# Side-chain preferences of a minibinder against a phage head-tail adapter protein

## The covered surface

The binder covers a surface of helices, strands and loops on a phage head-tail adapter protein from Candidatus Komeilibacteria, where exposed aromatic and aliphatic side chains lie beside several arginines. All structures here are computed, and every effect on binding is an estimate that no experiment has checked.

Target sequence, possibly a single domain: MSLLDRRLTMSRPPLGLALSHDSIGQAEVTVHAWRQFRARAHQLRQWQARSRVVSAISLSFKQGLAVRPSPYEAVMARRQRRARTVWFICDNRFRVKHVVALSRKGQQKIVTVVPF

Starting binder, 93 residues: DSDTEVEVYLYTDDGDVEVEVEFFGDDHVVVILKDDDGDIKVSILINKKTGEVVQQLDFYDDDEEIDYDVTATYDPVKNKLTIVLTNVKLRKQ

In silico complex, binder last:
Amino acid sequence: MSLLDRRLTMSRPPLGLALSHDSIGQAEVTVHAWRQFRARAHQLRQWQARSRVVSAISLSFKQGLAVRPSPYEAVMARRQRRARTVWFICDNRFRVKHVVALSRKGQQKIVTVVPF
Amino acid sequence: DSDTEVEVYLYTDDGDVEVEVEFFGDDHVVVILKDDDGDIKVSILINKKTGEVVQQLDFYDDDEEIDYDVTATYDPVKNKLTIVLTNVKLRKQ
Repeated sequence: MSLLDRRLTMSRPPLGLALSHDSIGQAEVTVHAWRQFRARAHQLRQWQARSRVVSAISLSFKQGLAVRPSPYEAVMARRQRRARTVWFICDNRFRVKHVVALSRKGQQKIVTVVPF
Repeated sequence: DSDTEVEVYLYTDDGDVEVEVEFFGDDHVVVILKDDDGDIKVSILINKKTGEVVQQLDFYDDDEEIDYDVTATYDPVKNKLTIVLTNVKLRKQ
């Protein structure tokens, strides 16, 4: 098995990107969530210009709908020690769910993005 | 399951990483990656019958300097789970 040496030479997104959603208010996008959105969003899996990723995240989050978590998602969310509230915002256009949590610091954050 | 063979390949920079394997219902296996503080960083739900990864949940925030890249493969014929883990240092400005 060859070793997978993953070098991250990609440009970083702006820190503190704030997104708003009527059901949860504003949320900050973590570096991890930004990277996962770029890698996992349906329309962005191919080579895309990076200048469009921020607009796509904002559109995806704004157009999404809060959904009930699956039993698996609910169990894993309950086991999180650093999260107080976990929301799933489902966006059919990019076929992703944004996972939103209240961090230990009290900030609402999109902590990851899962494909469906 | 105590009978499941688990093979783990770790390509990490430093720190301890804890891998847990659990059953979820009758038909699924969950692979859980925890950091030194016991926080779940990655959870992977796998169909025991097919070996298909059904869903992966990643849990990080901006204060963390490490991102984990986890691949889990389950062979239902051999009842063998193979986990490949690398970590990637996150860089802040």

Each candidate carries several binder substitutions and is compared with the incumbent, the best design up to that point. Substitutions are carried forward only when their candidate becomes the incumbent.

## Strand 5 and the binder's periphery

For binding to the target, Asp58→Glu/Asp69→Asn is predicted to be beneficial. On binder strand 5, Asp58 lies against target His32, forms a salt bridge with Arg40 and makes a backbone hydrogen bond to Thr112. Glu58 keeps all these partners and adds a hydrogen bond to His32, plausibly through its longer reach. Position 69 has no lasting target contact, so Glu58 is the likelier contributor, though it is not tested alone. This candidate becomes the incumbent.

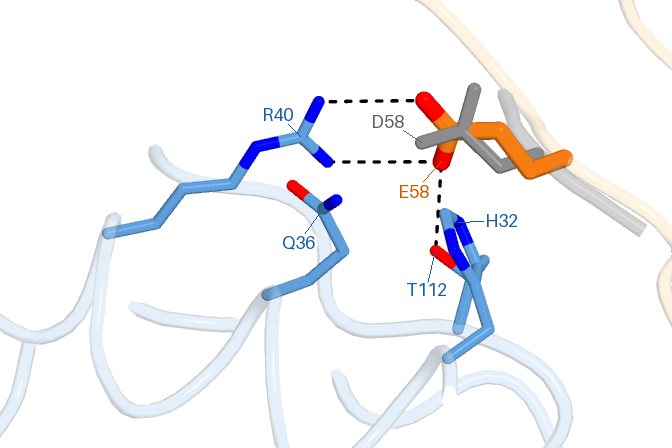
Asp58→Glu near target His32, Arg40 and Thr112, with the old side chain in gray, the new one in orange and target residues in blue. Dashes in these pictures mark polar contacts in a single prediction; the text follows the consensus of the predictions, so the two can differ.

Relative to the incumbent, Thr12→Ser/Lys78→Thr makes the predicted interaction stronger. Both positions sit in binder loops and make no sustained contact with the target before or after, so the contacts do not explain the gain. Both substitutions are carried forward.

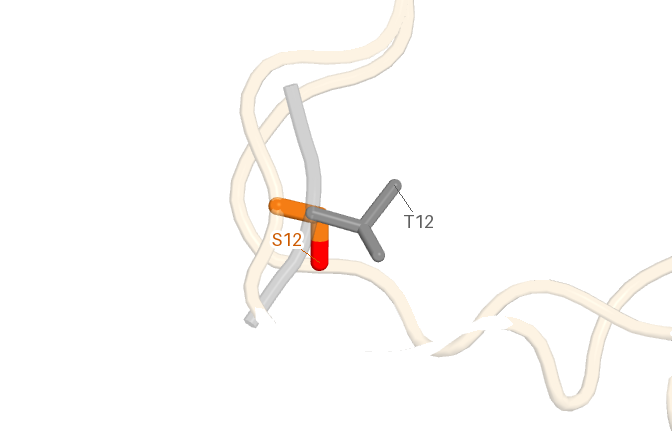
Thr12→Ser, with no target residue near enough to be drawn.

## The strand face and the loop after strand 5

In the Ile32→Gln/Leu45→Asp/Leu57→Tyr variant, predicted recognition of the target is far poorer. The original side chains, on neighboring binder strands, form a nonpolar patch: Ile32 meets target Met76, Leu45 meets Tyr72, and Leu57 spans Tyr72, Glu73 and Met76. The variant cannot be placed reliably on the target. Adding polarity, charge and bulk together probably spoils this patch.

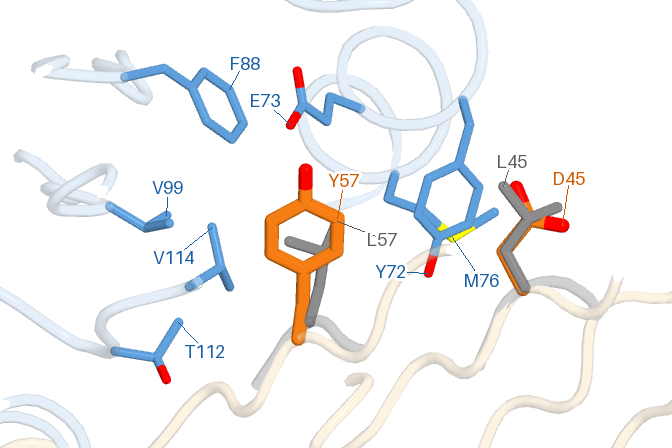
Leu57→Tyr and Leu45→Asp laid onto the earlier pose, near target Tyr72, Glu73 and Met76.

Carrying Ser2→Asp/Glu58→Asp, the binder is expected to attach much less firmly. Position 2 stays clear of the target. The incumbent's Glu58 hydrogen-bonds to target His32 and Thr112, and the shorter Asp loses both bonds, although it still touches His32 and pairs with Arg40. New contacts from binder Gln55 and Asp62 evidently do not compensate. As in the first candidate, the comparison favors the longer acid.

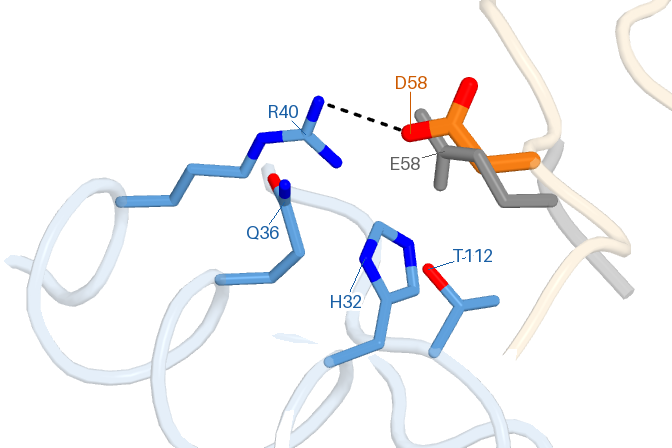
Glu58→Asp near target His32, Arg40 and Thr112.

For binding to the target, Glu58→Thr/Phe59→Gln/Asp61→Gln is predicted to be strongly detrimental. Binder Phe59, in the loop after strand 5, rests on target Met76 and Gln80, while Asp61 only grazes Arg82 and Lys109. No dependable pose emerges. The short threonine may miss the partners of Glu58, and glutamine lacks the broad nonpolar face of Phe59, but these effects cannot be separated.

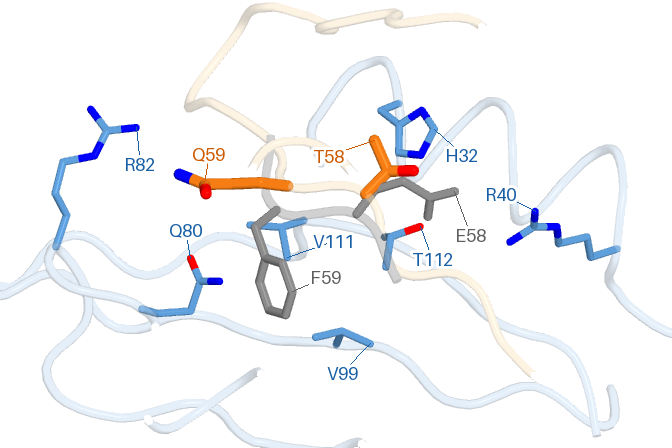
Glu58→Thr and Phe59→Gln laid onto the earlier pose, near target His32, Gln80 and Thr112.

Relative to the incumbent, Glu58→Asp/Phe59→Met/Asp62→Ile makes the modeled interaction much weaker. Asp58 here retains a hydrogen bond to target His32 but loses Thr112, and Met59 keeps Gln80 but leaves Met76. Ile62 packs against target Val111, where Asp62 only brushed Thr30 and Lys109. That added nonpolar contact appears insufficient to offset the losses.

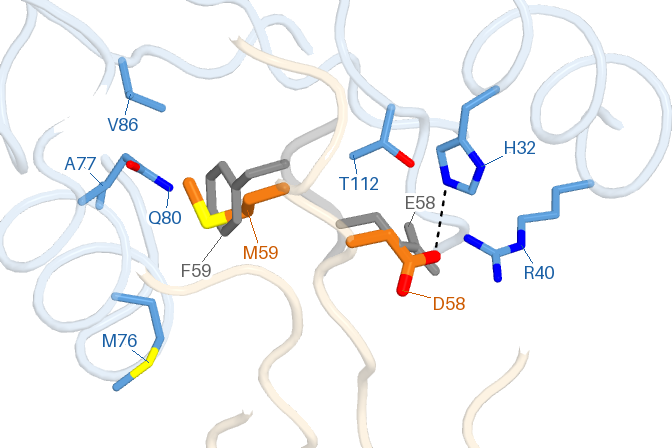
Glu58→Asp and Phe59→Met near target His32, Met76, Gln80 and Thr112.

## Around target Tyr72 and His32

In the Ile44→Leu/Leu45→Arg variant, predicted recognition is far poorer. On binder strand 4, Ile44 scarcely reaches target Tyr72, whereas Leu45 packs against it. The variant has no reliable placement. A long, charged arginine is plausibly a poor replacement for leucine's fit against the ring, although the change at position 44 may also matter.

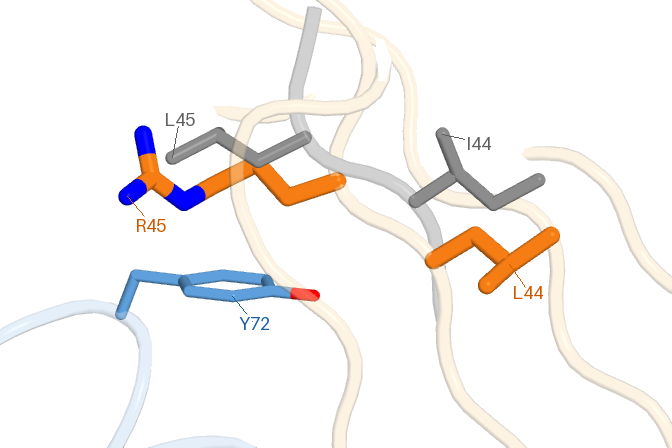
Leu45→Arg and Ile44→Leu laid onto the earlier pose, beside target Tyr72.

Carrying Tyr9→Glu/Phe24→Leu/Gln55→Asp, the binder is expected to attach far less firmly. Binder Phe24 covers target Pro71, Tyr72 and Val75, and Gln55 lies against Tyr72 while hydrogen-bonding to Glu73. The new pose is uncertain. Leucine offers less surface than phenylalanine, and Asp55 would bring a negative charge toward Glu73. Tyr9 has no lasting target contact, but replacing it could disturb the binder's own sheet.

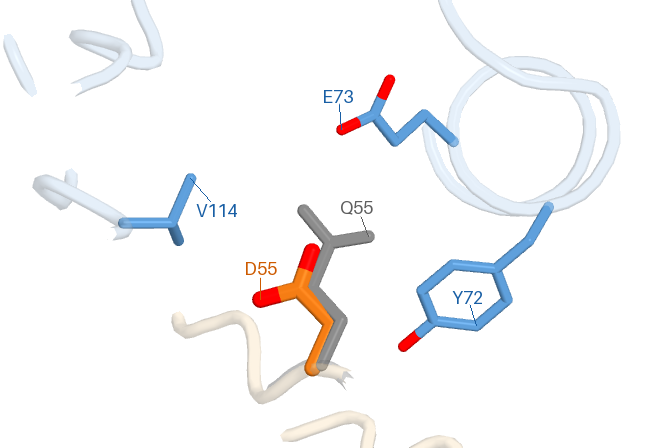
Gln55→Asp laid onto the earlier pose, near target Tyr72, Glu73 and Val114.

For binding to the target, Glu58→Trp/Asp62→Trp is predicted to be highly detrimental. The complex no longer settles into a credible arrangement. Tryptophan lacks the carboxylate that Glu58 presents to target His32 and Thr112, and two large rings may crowd this edge, where binder Asp62 makes only glancing contact.

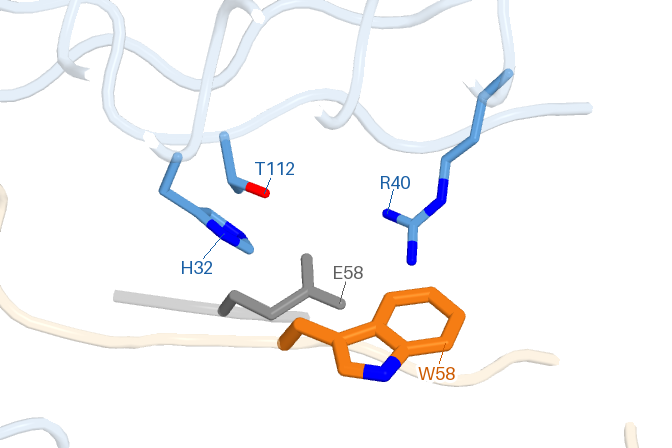
Glu58→Trp near target His32, Arg40 and Thr112.

Relative to the incumbent, Asp37→Asn/Leu45→Ile makes the predicted interaction much weaker. Binder Asp37 makes a backbone hydrogen bond to target Arg81, and Leu45 sits against Tyr72. Although both substitutions are conservative, no trustworthy pose results. Asparagine removes a negative charge near target arginines, and isoleucine branches closer to the backbone than leucine; either could be responsible.

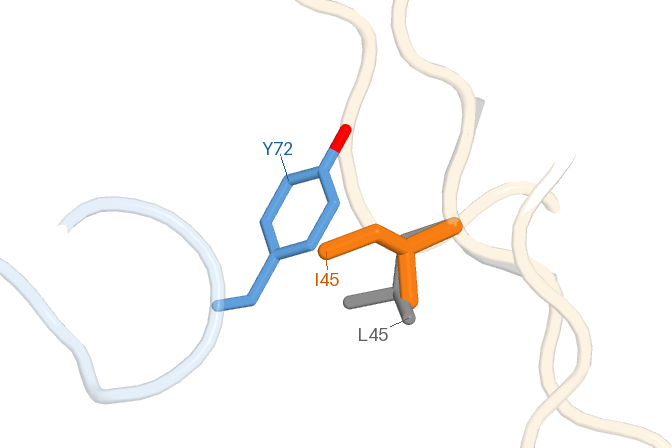
Leu45→Ile laid onto the earlier pose, beside target Tyr72.

## The arginine-rich flank

In the Asp35→Trp/Asp39→Trp/Ile40→Ser variant, modeled recognition is far poorer. In this binder loop, Asp39 forms salt bridges with target Arg81 and Arg82, and Ile40 leans on Arg79. Trp39 packs against Arg81, Arg82 and Arg104 without pairing charges, Ser40 loses its contact, and position 35 remains uninvolved. The binder shifts, and its Asp61 gains a salt bridge with Arg104. Aromatic packing seems not to make up for what the loop gives up.

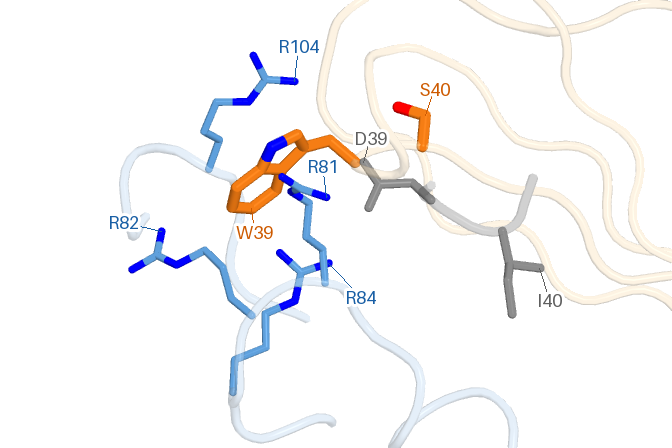
Asp39→Trp and Ile40→Ser, with the old binder laid onto the new pose, near target Arg81, Arg82 and Arg104.

Carrying Glu22→Arg/Glu64→Ala, the binder is predicted to attach much less firmly. Glu22, on binder strand 2, forms a salt bridge with target Arg79, while Glu64 has no steady partner on the target. The variant's position cannot be established. Losing the salt bridge and setting one arginine against another is the most likely explanation.

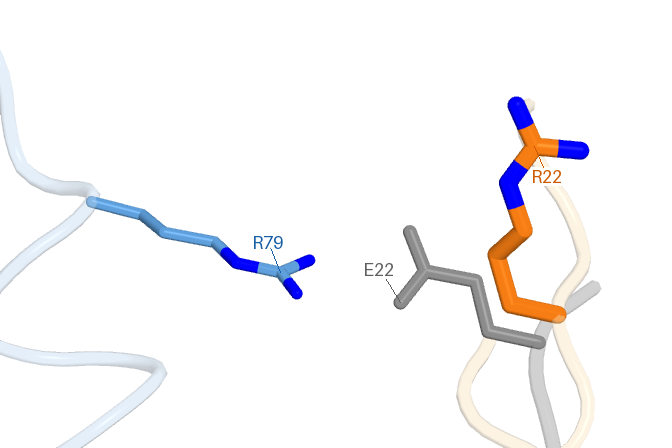
Glu22→Arg laid onto the earlier pose, beside target Arg79.

## Strand 5 and the surrounding positions

For binding to the target, Ser2→Asp/Val17→Ile/Gln56→Gly is predicted to be beneficial. Positions 2 and 17 remain away from the interface. Gln56 skims target Val114, and Gly56 lightly touches both Val114 and Tyr72. The clearer changes lie elsewhere: binder Phe59 gains packing against target Val86 and Val111, and binder Lys41 no longer sits close to the like-charged Arg82. Binder Ile32 loses its packing on Met76, and Gln55 its packing on Glu73.

Glycine may let strand 5 settle differently, but no candidate isolates it. All three substitutions enter the incumbent. Since Asp2 is tolerated here, the earlier loss with Ser2→Asp/Glu58→Asp more probably arises at position 58.

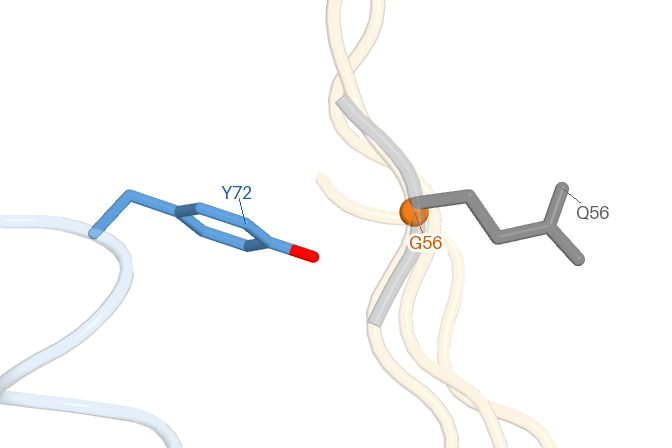
Gln56→Gly near target Tyr72.

Relative to the incumbent, Glu22→Tyr/Asp39→Leu/Glu58→His makes the expected interaction far weaker. The candidate removes the acids that engage target Arg79, the Arg81 and Arg82 pair, and His32 with Thr112. It yields no convincing pose, consistent with a need for negative charge at one or more of these sites.

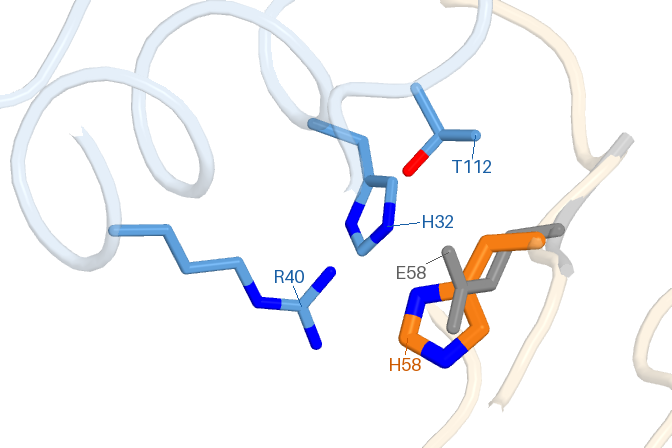
Glu58→His laid onto the earlier pose, near target His32, Arg40 and Thr112.

In the Asp39→Asn/Leu45→Ile variant, predicted recognition is much poorer. Asn39 cannot form the salt bridges that Asp39 makes with target Arg81 and Arg82, and Ile45 reshapes the surface facing Tyr72. Placement is again unreliable. Both candidates containing Ile45 also neutralize a loop aspartate, so shape and charge remain confounded.

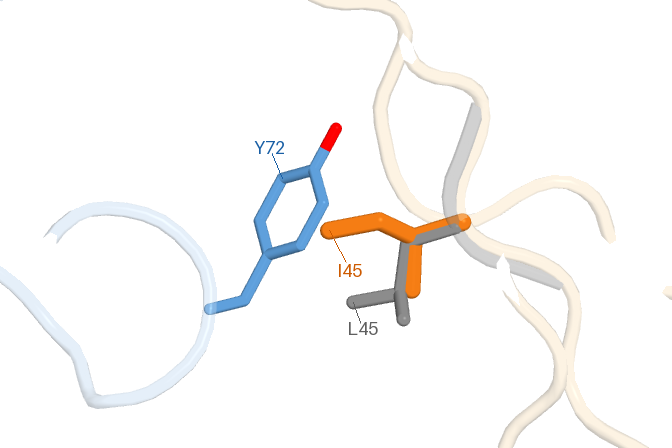
Leu45→Ile laid onto the earlier pose, next to target Tyr72.

Carrying Ile40→Arg/Leu57→Glu, the binder is expected to attach far less firmly. No well-defined complex is obtained. An arginine at binder position 40 would face target Arg79, and Glu57 would lie against Tyr72 and Met76, close to the acidic Glu73. Each substitution thus trades nonpolar packing for a probable charge repulsion.

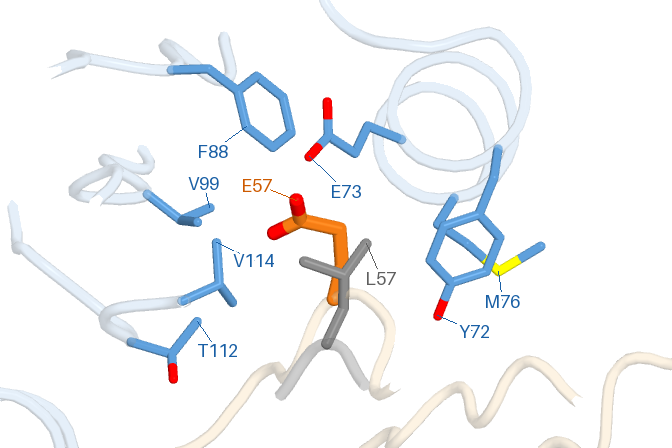
Leu57→Glu laid onto the earlier pose, near target Tyr72, Glu73 and Met76.

## The assembled interface

The best design combines Ser2→Asp/Thr12→Ser/Val17→Ile/Gln56→Gly/Asp58→Glu/Asp69→Asn/Lys78→Thr. It is predicted to bind far better than the starting design, and its interface is modeled with confidence.

Final binder: DDDTEVEVYLYSDDGDIEVEVEFFGDDHVVVILKDDDGDIKVSILINKKTGEVVQGLEFYDDDEEIDYNVTATYDPVTNKLTIVLTNVKLRKQ

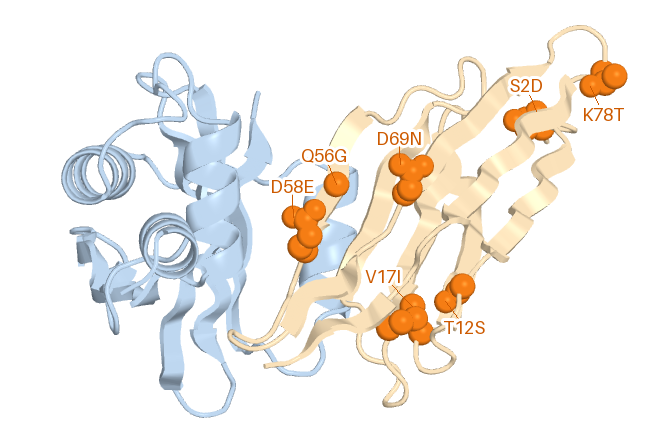
The final complex, with the target in pale blue, the binder in pale orange and side chains that differ from the start as orange spheres.

## What the target asks of a binder

The predictions favor a largely nonpolar center over the target helix bearing Tyr72 and Met76. Binder Phe24, Val30, Leu45 and Leu57 supply the packing, with Ser43 hydrogen-bonding to Tyr72 and Gln55 to Glu73. Nearby, Phe59 rests against target Gln80, Val86 and Val111, and a glycine at binder position 56 accompanies this arrangement.

Around that center, the predictions favor acids. Binder Glu22 pairs with target Arg79, which Ile40 also packs against, while Asp37 and Asp39 engage Arg81 and Arg82. At position 58, glutamate reaches both His32 and Thr112, and no other residue tried there fares as well. Binder Tyr60 and Glu65 also contact His32, and Glu65 pairs with Arg35, although binder Arg91 leaves a like charge near that arginine.

The models argue against putting charge into the nonpolar center, stripping acids from the arginine-rich flank, placing like charges opposite target Arg79 or Glu73, and shortening or enlarging Glu58. Because every candidate changes several residues, these preferences are better supported as a pattern than at any single position.